The binder covers a surface of an ArsR family transcriptional regulator from Acetobacteraceae where helices lie beside strands. Aromatic and aliphatic side chains offer nonpolar contact there, interspersed with polar and charged groups.

Target sequence: MKTHITEERRWRILSFLADASGRSLNEDVLLLCFRELGFPTDVVELRHDLDHLERHGCVKLIDYRLEMGRHLFVVRLTAGGLQTWRCERPVSGVAGRKPL

Starting design, a 93-residue minibinder: DDPDDDDDDELRALMLNIINNLEFLLRRFDPRNPYFDYYMREVDELYRLLDRDIDEVIELLLRLIKVIAERDPDMAREVKVIYRIVERVLRRQ

In silico complex, binder last:
């Protein structure tokens, strides 16, 4: 159950990024997309998924350090991530087929 | 990055990201709205101004967010997320 949900969530992150014209989205926007899809997640789960995806070359995580100790976390899809979303490049922990 | 990099280059990158995210939300959640073509023309204007006048980009973006929230209440949550990102970037309290 949780393993399949995690793999689907990671694939959907790639799908959202692929739909964006700049192939990048803010973390806050990704969280909003999951809420609107009815697939709720929290920032801790999302950050773990994003770290996993970056480790496997699917995304780049950009940390804009703002004033007063604030951060803006931006996620950019790589060419490898696009291939993984298309199910052309298997990545452990990411769904290898579009969820039914 | 070289010695001539400054906060203006980072601010432009941050504003570009915000505009991209607003465009994404409009296309995903509001594409059949009668005002959609108007919103996209304003988004195109934001992209055009980005390298020319960052203060005008900020002013136009905030105005556009308000217009969307007023005309499309169903987009209120989406534009609120964008507004909070703008505040964070601009250090608004």
């Amino acid at each position: 159950m949780k393993t399949h949900i995690t793999e689907e969530r990671r694939w959907r992150i790639l799908s959202f990024l692929a739909d964006a014209s700049g192939r990048s989205l803010n973390e806050d926007v990704l969280l909003l997309c999951f809420r609107e899809l009815g697939f709720p997640t929290d920032v801790v789960e999302l950050r773990h998924d994003l770290d996993h995806l970056e480790r496997h070359g699917c995304v780049k995580l950009i940390d804009y350090r703002l004033e007063m100790g604030r951060h803006l976390f931006v996620v950019r899809l790589t060419a490898g991530g696009l291939q993984t979303w298309r199910c052309e490049r298997p990545v452990s922990g990411v769904a290898g087929r579009k969820p039914l | 990055d070289d010695p001539d990099d400054d906060d203006d280059d980072e601010l432009r990158a941050l504003m570009l990201n915000i505009i991209n995210n607003l465009e994404f939300l409009l296309r995903r959640f509001d594409p059949r709205n009668p005002y959609f073509d108007y919103y996209m023309r304003e988004v195109d204007e934001l992209y055009r101004l980005l390298d020319r006048d960052i203060d005008e980009v900020i002013e136009l973006l905030l105005r556009l967010i308000k217009v969307i929230a007023e005309r499309d209440p169903d987009m209120a949550r989406e534009v609120k997320v964008i507004y909070r990102i703008v505040e964070r970037v601009l250090r608004r309290q």

The binder meets this surface mainly through its first and fourth helices. Each variant is made from, and compared with, the best design so far, called the working design. All structures and outcomes are computed, and none has been confirmed by experiment.

## Variant 1: positions 10 and 37

The predicted effect of Glu10 to Ser and Asp37 to Gly on binding, judged against the starting design, is an improvement. Glu10, in the first helix, rests against target Tyr64, a contact that serine gives up. Binder position 37, in the second helix, has no lasting contact either way. Elsewhere, binder Phe29 gains contact with target Cys33, but the contacts do not show which swap helps. Both are carried forward.

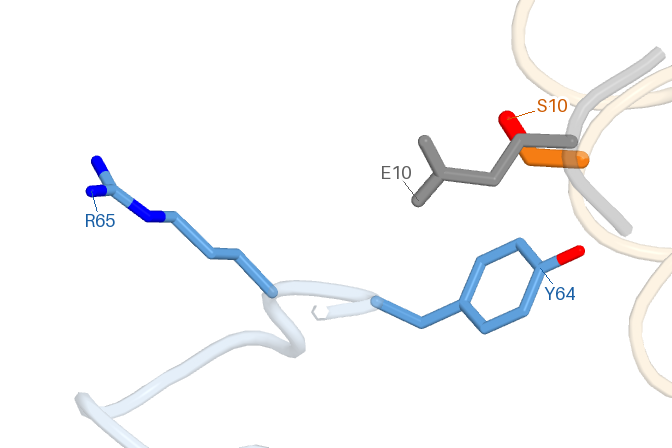
Glu10 to Ser near target Tyr64 and Arg65, with the old side chain gray, the new one orange and target residues blue. Each close-up shows one of several predicted models, with close polar atoms joined by dashes; the text follows the consensus of the predictions, so the two can differ.

## Variant 2: positions 32 and 92

With Arg32 to Gly and Arg92 to Ala, modelled affinity comes out behind that of the working design. Neither loop arginine holds the target steadily. Ala92 reaches target Leu66, but binder Arg88 leaves that leucine, and binder Asn21 and Phe29 lose packing against target Asn26 and Cys33, respectively. These losses may outweigh the gain, and the swaps are dropped.

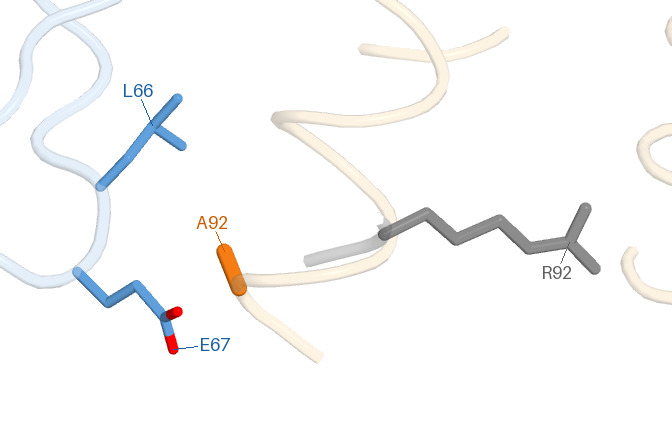
Arg92 to Ala near target Leu66 and Glu67, with the old binder laid onto the new pose.

## Variant 3: positions 85 and 88

Per the model, Ile85 to Asn with Arg88 to Glu probably impairs recognition of the target. In the fourth helix, Ile85 lies against target Asn26 and Leu72, whereas asparagine hydrogen-bonds to target Asn26 and Asp28. Glu88 still touches target Leu66 but loses the arginine's salt bridge to target Asp28 and its contacts with target Arg70. Giving up packing and a charge pair together may be the cost. Neither swap is kept.

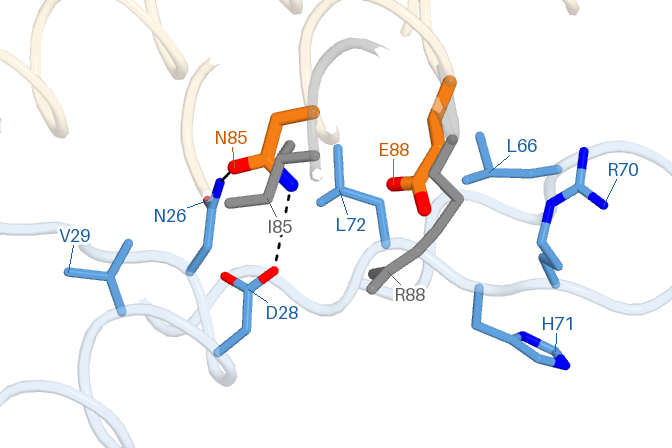
Ile85 to Asn and Arg88 to Glu among target Asn26, Asp28, Leu66, Arg70 and Leu72.

## Variant 4: positions 77 and 87

With Arg77 to Met and Glu87 to Asp, the binder is expected to rank alongside the working design. Arg77, in the fourth helix, pairs with target Glu36 but sits near the like charge of target Arg35. Methionine trades both for nonpolar contact with target Leu32, plausibly an even exchange. Shortening binder Glu87 removes only a glancing contact with target Arg70. The working design stands.

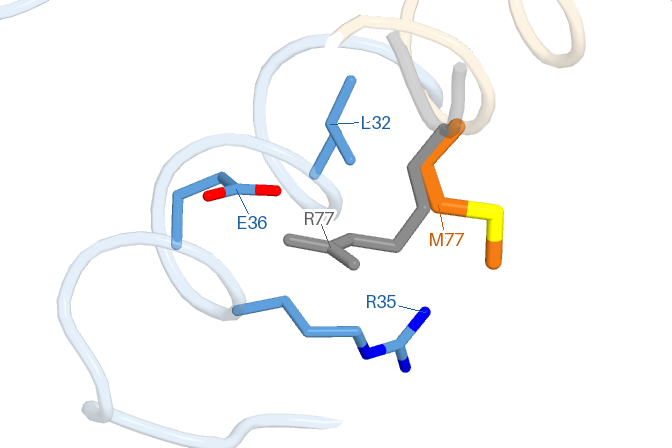
Arg77 to Met beside target Leu32, Arg35 and Glu36.

## Variant 5: positions 28 and 82

Following Arg28 to Lys and Ile82 to Asn, predicted affinity decreases sharply. Lys28, in the first helix, keeps the salt bridge to target Asp19 but leaves target Phe16. Binder position 82 merely grazes the target, at Val29 before and Asn26 after, while binder Leu25 loses target Leu32 and binder Arg77 loses its salt bridge. A polar residue at 82 might unsettle the fourth helix, though this variant cannot separate the swaps. It is set aside.

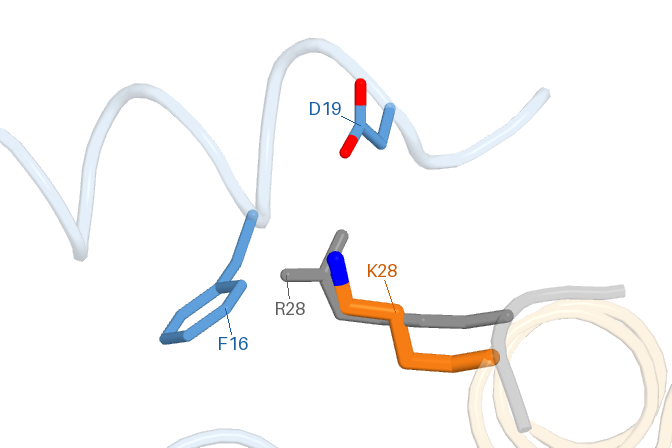
Arg28 to Lys beside target Phe16 and Asp19.

## Variant 6: positions 85 and 91

With Ile85 to Val and Arg91 to Tyr in place, the modelled binder appears to match the working design. Valine keeps target Leu72 and touches target Asp28 instead of Asn26. In the binder's final loop, tyrosine exchanges a salt bridge with target Glu67 for packing against target Met68 and Arg70. New contacts seem to offset old ones, and neither swap is adopted.

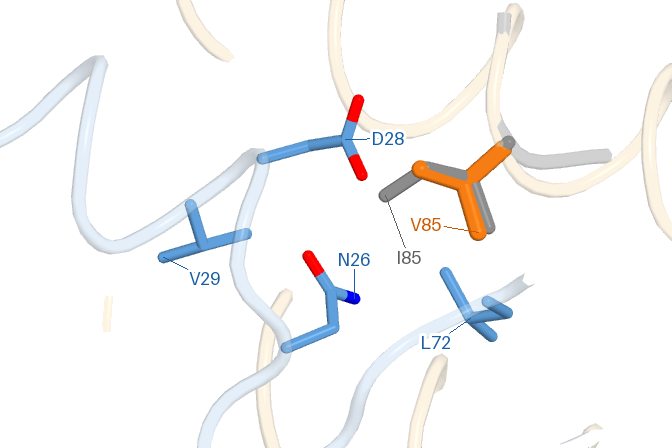
Ile85 to Val among target Asn26, Asp28, Val29 and Leu72.

## Variant 7: positions 21 and 29

The computed effect of Asn21 to Leu and Phe29 to His on binding is a large reduction. In the first helix, Asn21 nestles against target Leu25, Asn26 and Val29, hydrogen-bonding to both backbone and side chain of Asn26. Binder Phe29 covers target Cys33 and Glu36. Leucine's side chain cannot form those bonds, and histidine is more polar than phenylalanine. Either could matter, but the variant cannot be placed reliably on the target, and it is discarded.

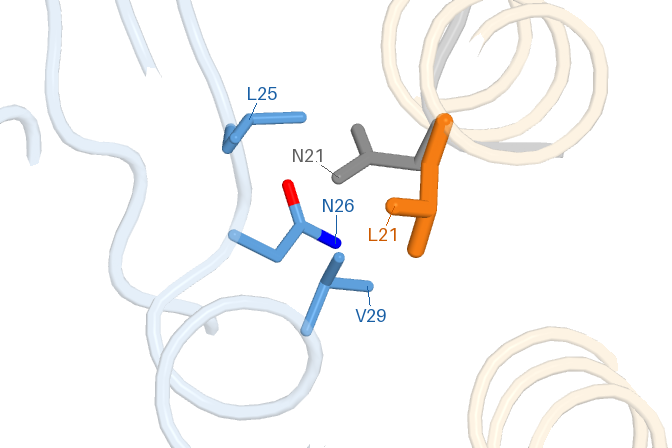
Asn21 to Leu near target Leu25, Asn26 and Val29, with the variant laid onto the earlier pose.

## Variant 8: positions 21 and 85

With Asn21 to Met and Ile85 to Tyr, predicted affinity comes out far behind. The binding geometry is uncertain, so the new contacts are unknown. Methionine lacks the amide that bonds to target Asn26, and tyrosine may crowd the isoleucine's site by target Leu72. Two large losses involving binder Asn21 suggest that its hydrogen bonds matter, although neither isolates it. Both swaps are dropped.

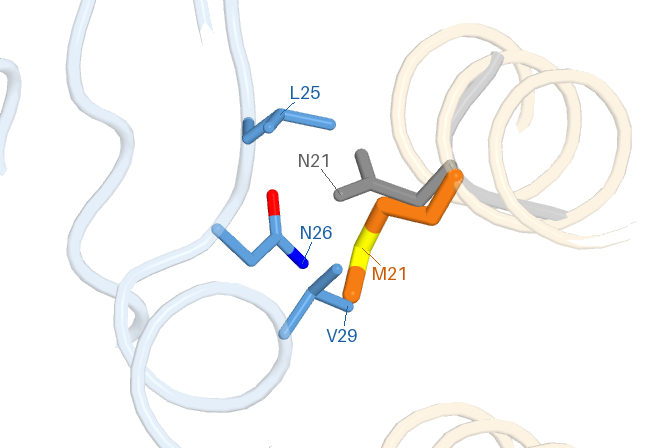
Asn21 to Met near target Leu25, Asn26 and Val29, superimposed on the earlier pose.

## Variant 9: positions 81 and 91

Per the model, Val81 to Ile with Arg91 to Ile probably leaves recognition intact. Val81, in the fourth helix, sits against target Asp28 and Leu32, and the larger isoleucine only brushes these and Val29. Ile91 loses the salt bridge to target Glu67 and touches that region lightly, suggesting that the bridge is dispensable. The working design is unchanged.

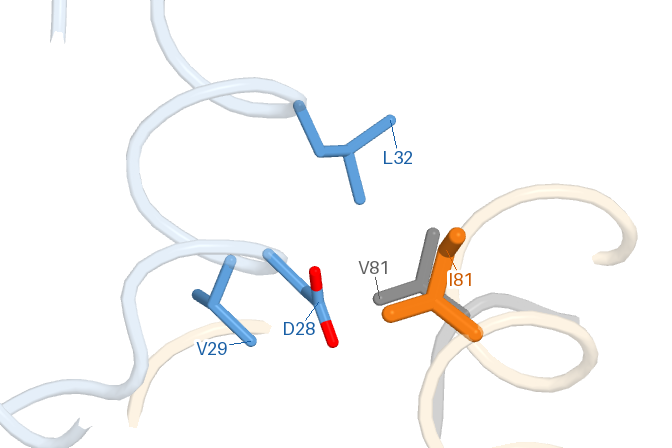
Val81 to Ile beside target Asp28, Val29 and Leu32.

## Variant 10: positions 77 and 88

With Arg77 to Ser and Arg88 to Thr, the binder likely ranks alongside the working design in predicted binding. The salt bridges to target Glu36 and Asp28 both disappear. Serine skims target Leu32 and Glu36, while threonine retains packing against target Arg70. Charge pairs often add little when water competes for them, which may apply here. Neither swap is retained.

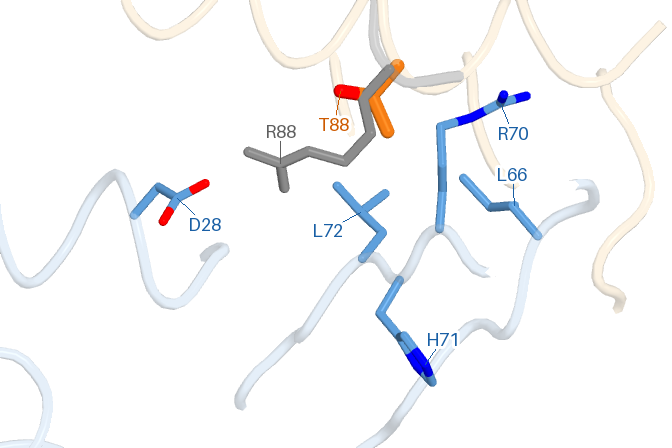
Arg88 to Thr near target Asp28, Leu66 and Arg70.

## Variant 11: positions 28 and 91

Following Arg28 to Lys and Arg91 to Ala, computed affinity increases. Lys28 stays against target Phe16 and Ala91 against target Glu67, but the salt bridges to target Asp19 and Glu67 are gone, so the contacts do not explain the gain. Because Lys28 is accepted here, Asn82 becomes the likelier cause of the loss in variant 5. Both swaps join the working design.

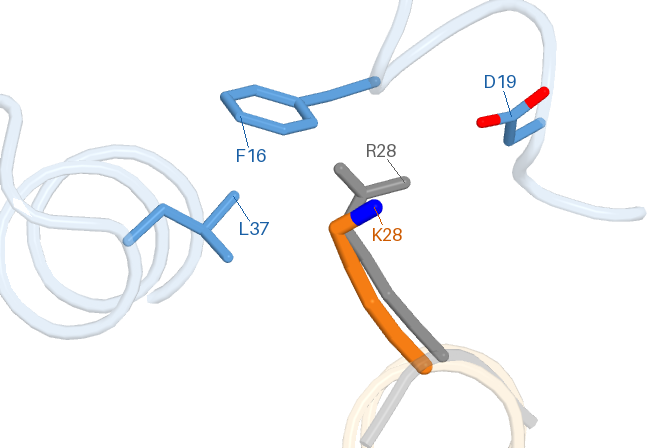
Arg28 to Lys beside target Phe16, Asp19 and Leu37.

## Variant 12: positions 29 and 52

With Phe29 to Tyr and Arg52 to Lys in place, the modelled binder appears to underperform the working design. Tyrosine keeps target Glu36 but loses target Cys33, perhaps because its hydroxyl shifts the ring. Binder position 52, in a loop, has no steady contact before or after. The cost cannot be assigned to either swap, and both are dropped.

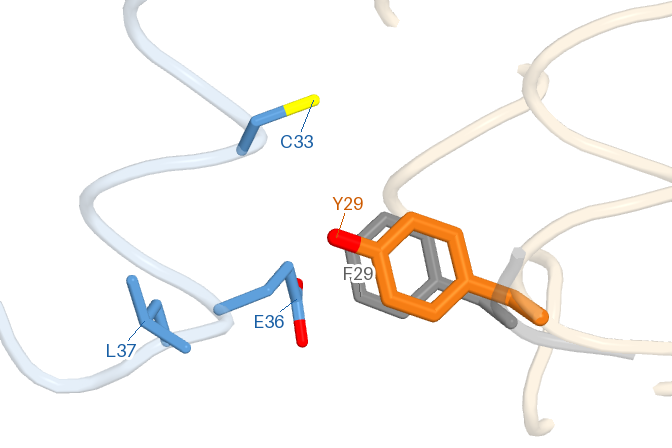
Phe29 to Tyr beside target Cys33, Glu36 and Leu37.

## Variant 13: positions 5 and 88

The predicted effect of Asp5 to Glu and Arg88 to Glu on binding is neutral. Binder position 5 makes no lasting contact in either form. In the working design, Arg88 pairs with target Asp28, lies against target Leu66 and Arg70, and bonds to the backbone of target His71. Glutamate only grazes Leu66 and Arg70, so the arginine's contacts seem to contribute little overall. The working design stands.

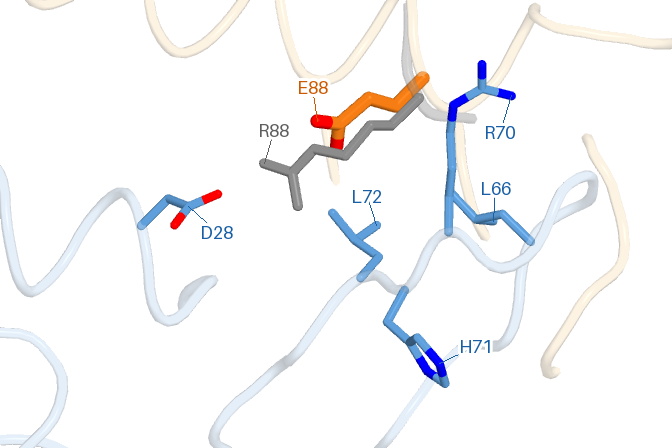
Arg88 to Glu near target Asp28, Leu66, Arg70 and His71.

## Variant 14: positions 25 and 88

With Leu25 to Asp and Arg88 to Gly, modelled affinity comes out far behind. No dependable arrangement of the complex emerges. Binder Leu25, in the first helix, ordinarily covers target Val29 and Leu32, where burying a carboxylate should be costly. Since binder position 88 tolerates threonine and glutamate, aspartate is the stronger suspect, although glycine may also weaken the fourth helix. The variant is discarded.

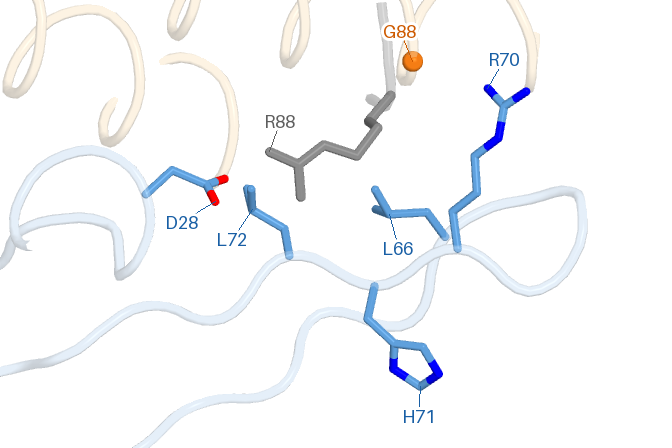
Arg88 to Gly near target Asp28, Leu66, Arg70 and His71, with the variant laid onto the earlier pose.

## Variant 15: positions 57 and 78

Per the model, Val57 to Ala with Glu78 to Pro probably preserves recognition. Binder position 57, in the third helix, has no steady target contact. Pro78 keeps the glutamate's contact with target Leu32 and removes a negative charge near target Glu36. That relief may be offset by proline's strain on the fourth helix. Neither swap is adopted.

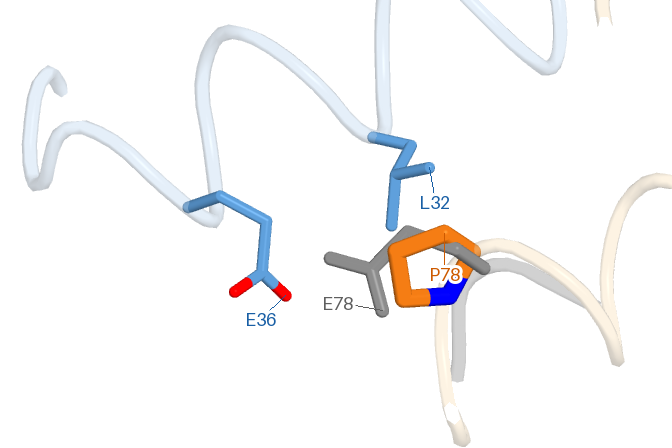
Glu78 to Pro beside target Leu32 and Glu36.

## Variant 16: positions 85 and 86

With Ile85 to Asn and Val86 to Ser, the binder is expected to rank level with the working design. Asn85 leaves target Asn26 but keeps target Leu72 and hydrogen-bonds to target Asp28, while binder position 86 remains without a steady partner. Each swap of variant 3 is thus tolerated in another setting, suggesting that their combination or background causes that loss. The working design is retained.

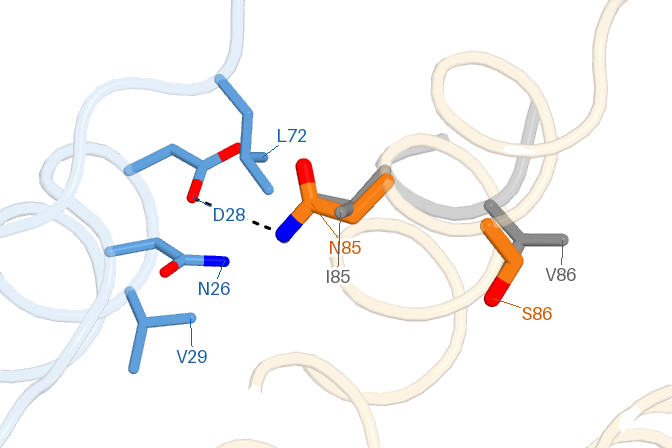
Ile85 to Asn and Val86 to Ser near target Asn26, Asp28, Val29 and Leu72.

## Variant 17: positions 29 and 78

Following Phe29 to Tyr and Glu78 to Pro, predicted affinity is maintained. Tyrosine again loses target Cys33, proline again keeps target Leu32 without repelling Glu36, and binder Asn17 gains contact with target Val74. These changes may cancel, or tyrosine may cost less than variant 12 suggests. Neither swap is carried forward.

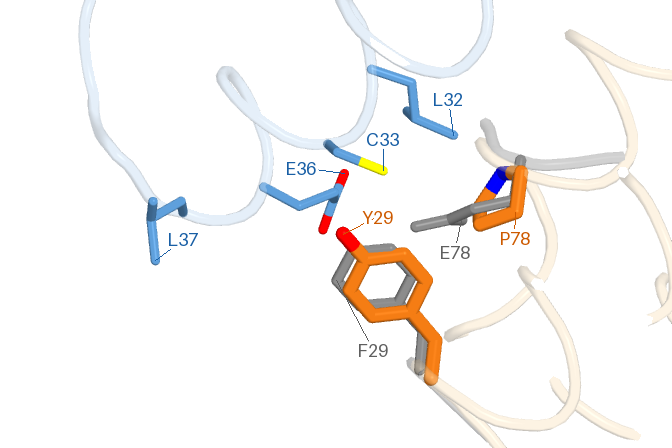
Phe29 to Tyr and Glu78 to Pro near target Leu32, Cys33, Glu36 and Leu37.

## What the target favors

The best design overall is variant 11, which carries Glu10 to Ser, Arg28 to Lys, Asp37 to Gly and Arg91 to Ala. It is predicted to bind better than the start, with a confidently modelled interface.

Final sequence: DDPDDDDDDSLRALMLNIINNLEFLLRKFDPRNPYFGYYMREVDELYRLLDRDIDEVIELLLRLIKVIAERDPDMAREVKVIYRIVERVLARQ

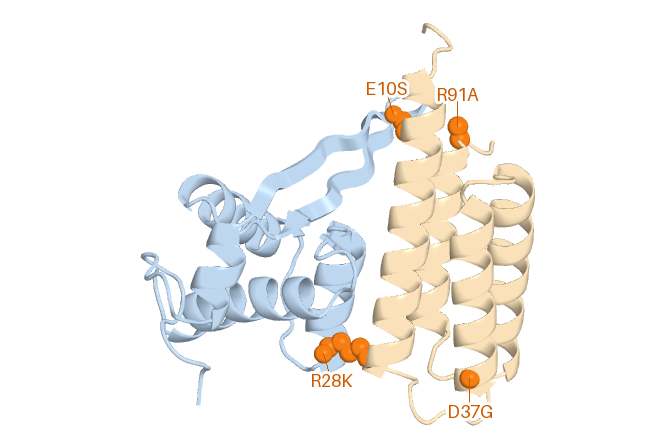
The final complex, with the target pale blue, the binder pale orange and side chains that differ from the start as orange spheres.

The predictions favor a first helix that combines a hydrogen-bonding amide with nonpolar neighbors. Binder Asn21 bonds to target Asn26, binder Leu25 covers target Val29 and Leu32, and binder Phe29 meets target Cys33 and Glu36. Binder Phe24, never varied, spreads across target Phe16, Leu25, Val29 and nearby residues, while lysine or arginine at binder position 28 can lie against target Phe16.

The fourth helix is more permissive. Medium-sized side chains suit binder positions 81 and 85, facing target Leu32 and Leu72, and salt bridges from binder positions 77 and 88, or from 91 in the following loop, appear optional. The changes to avoid in the binder, each inferred from paired swaps, are a nonpolar residue at 21, an acidic one at 25, a polar one at 82, and giving up the packing at 85 and the charge pair at 88 together.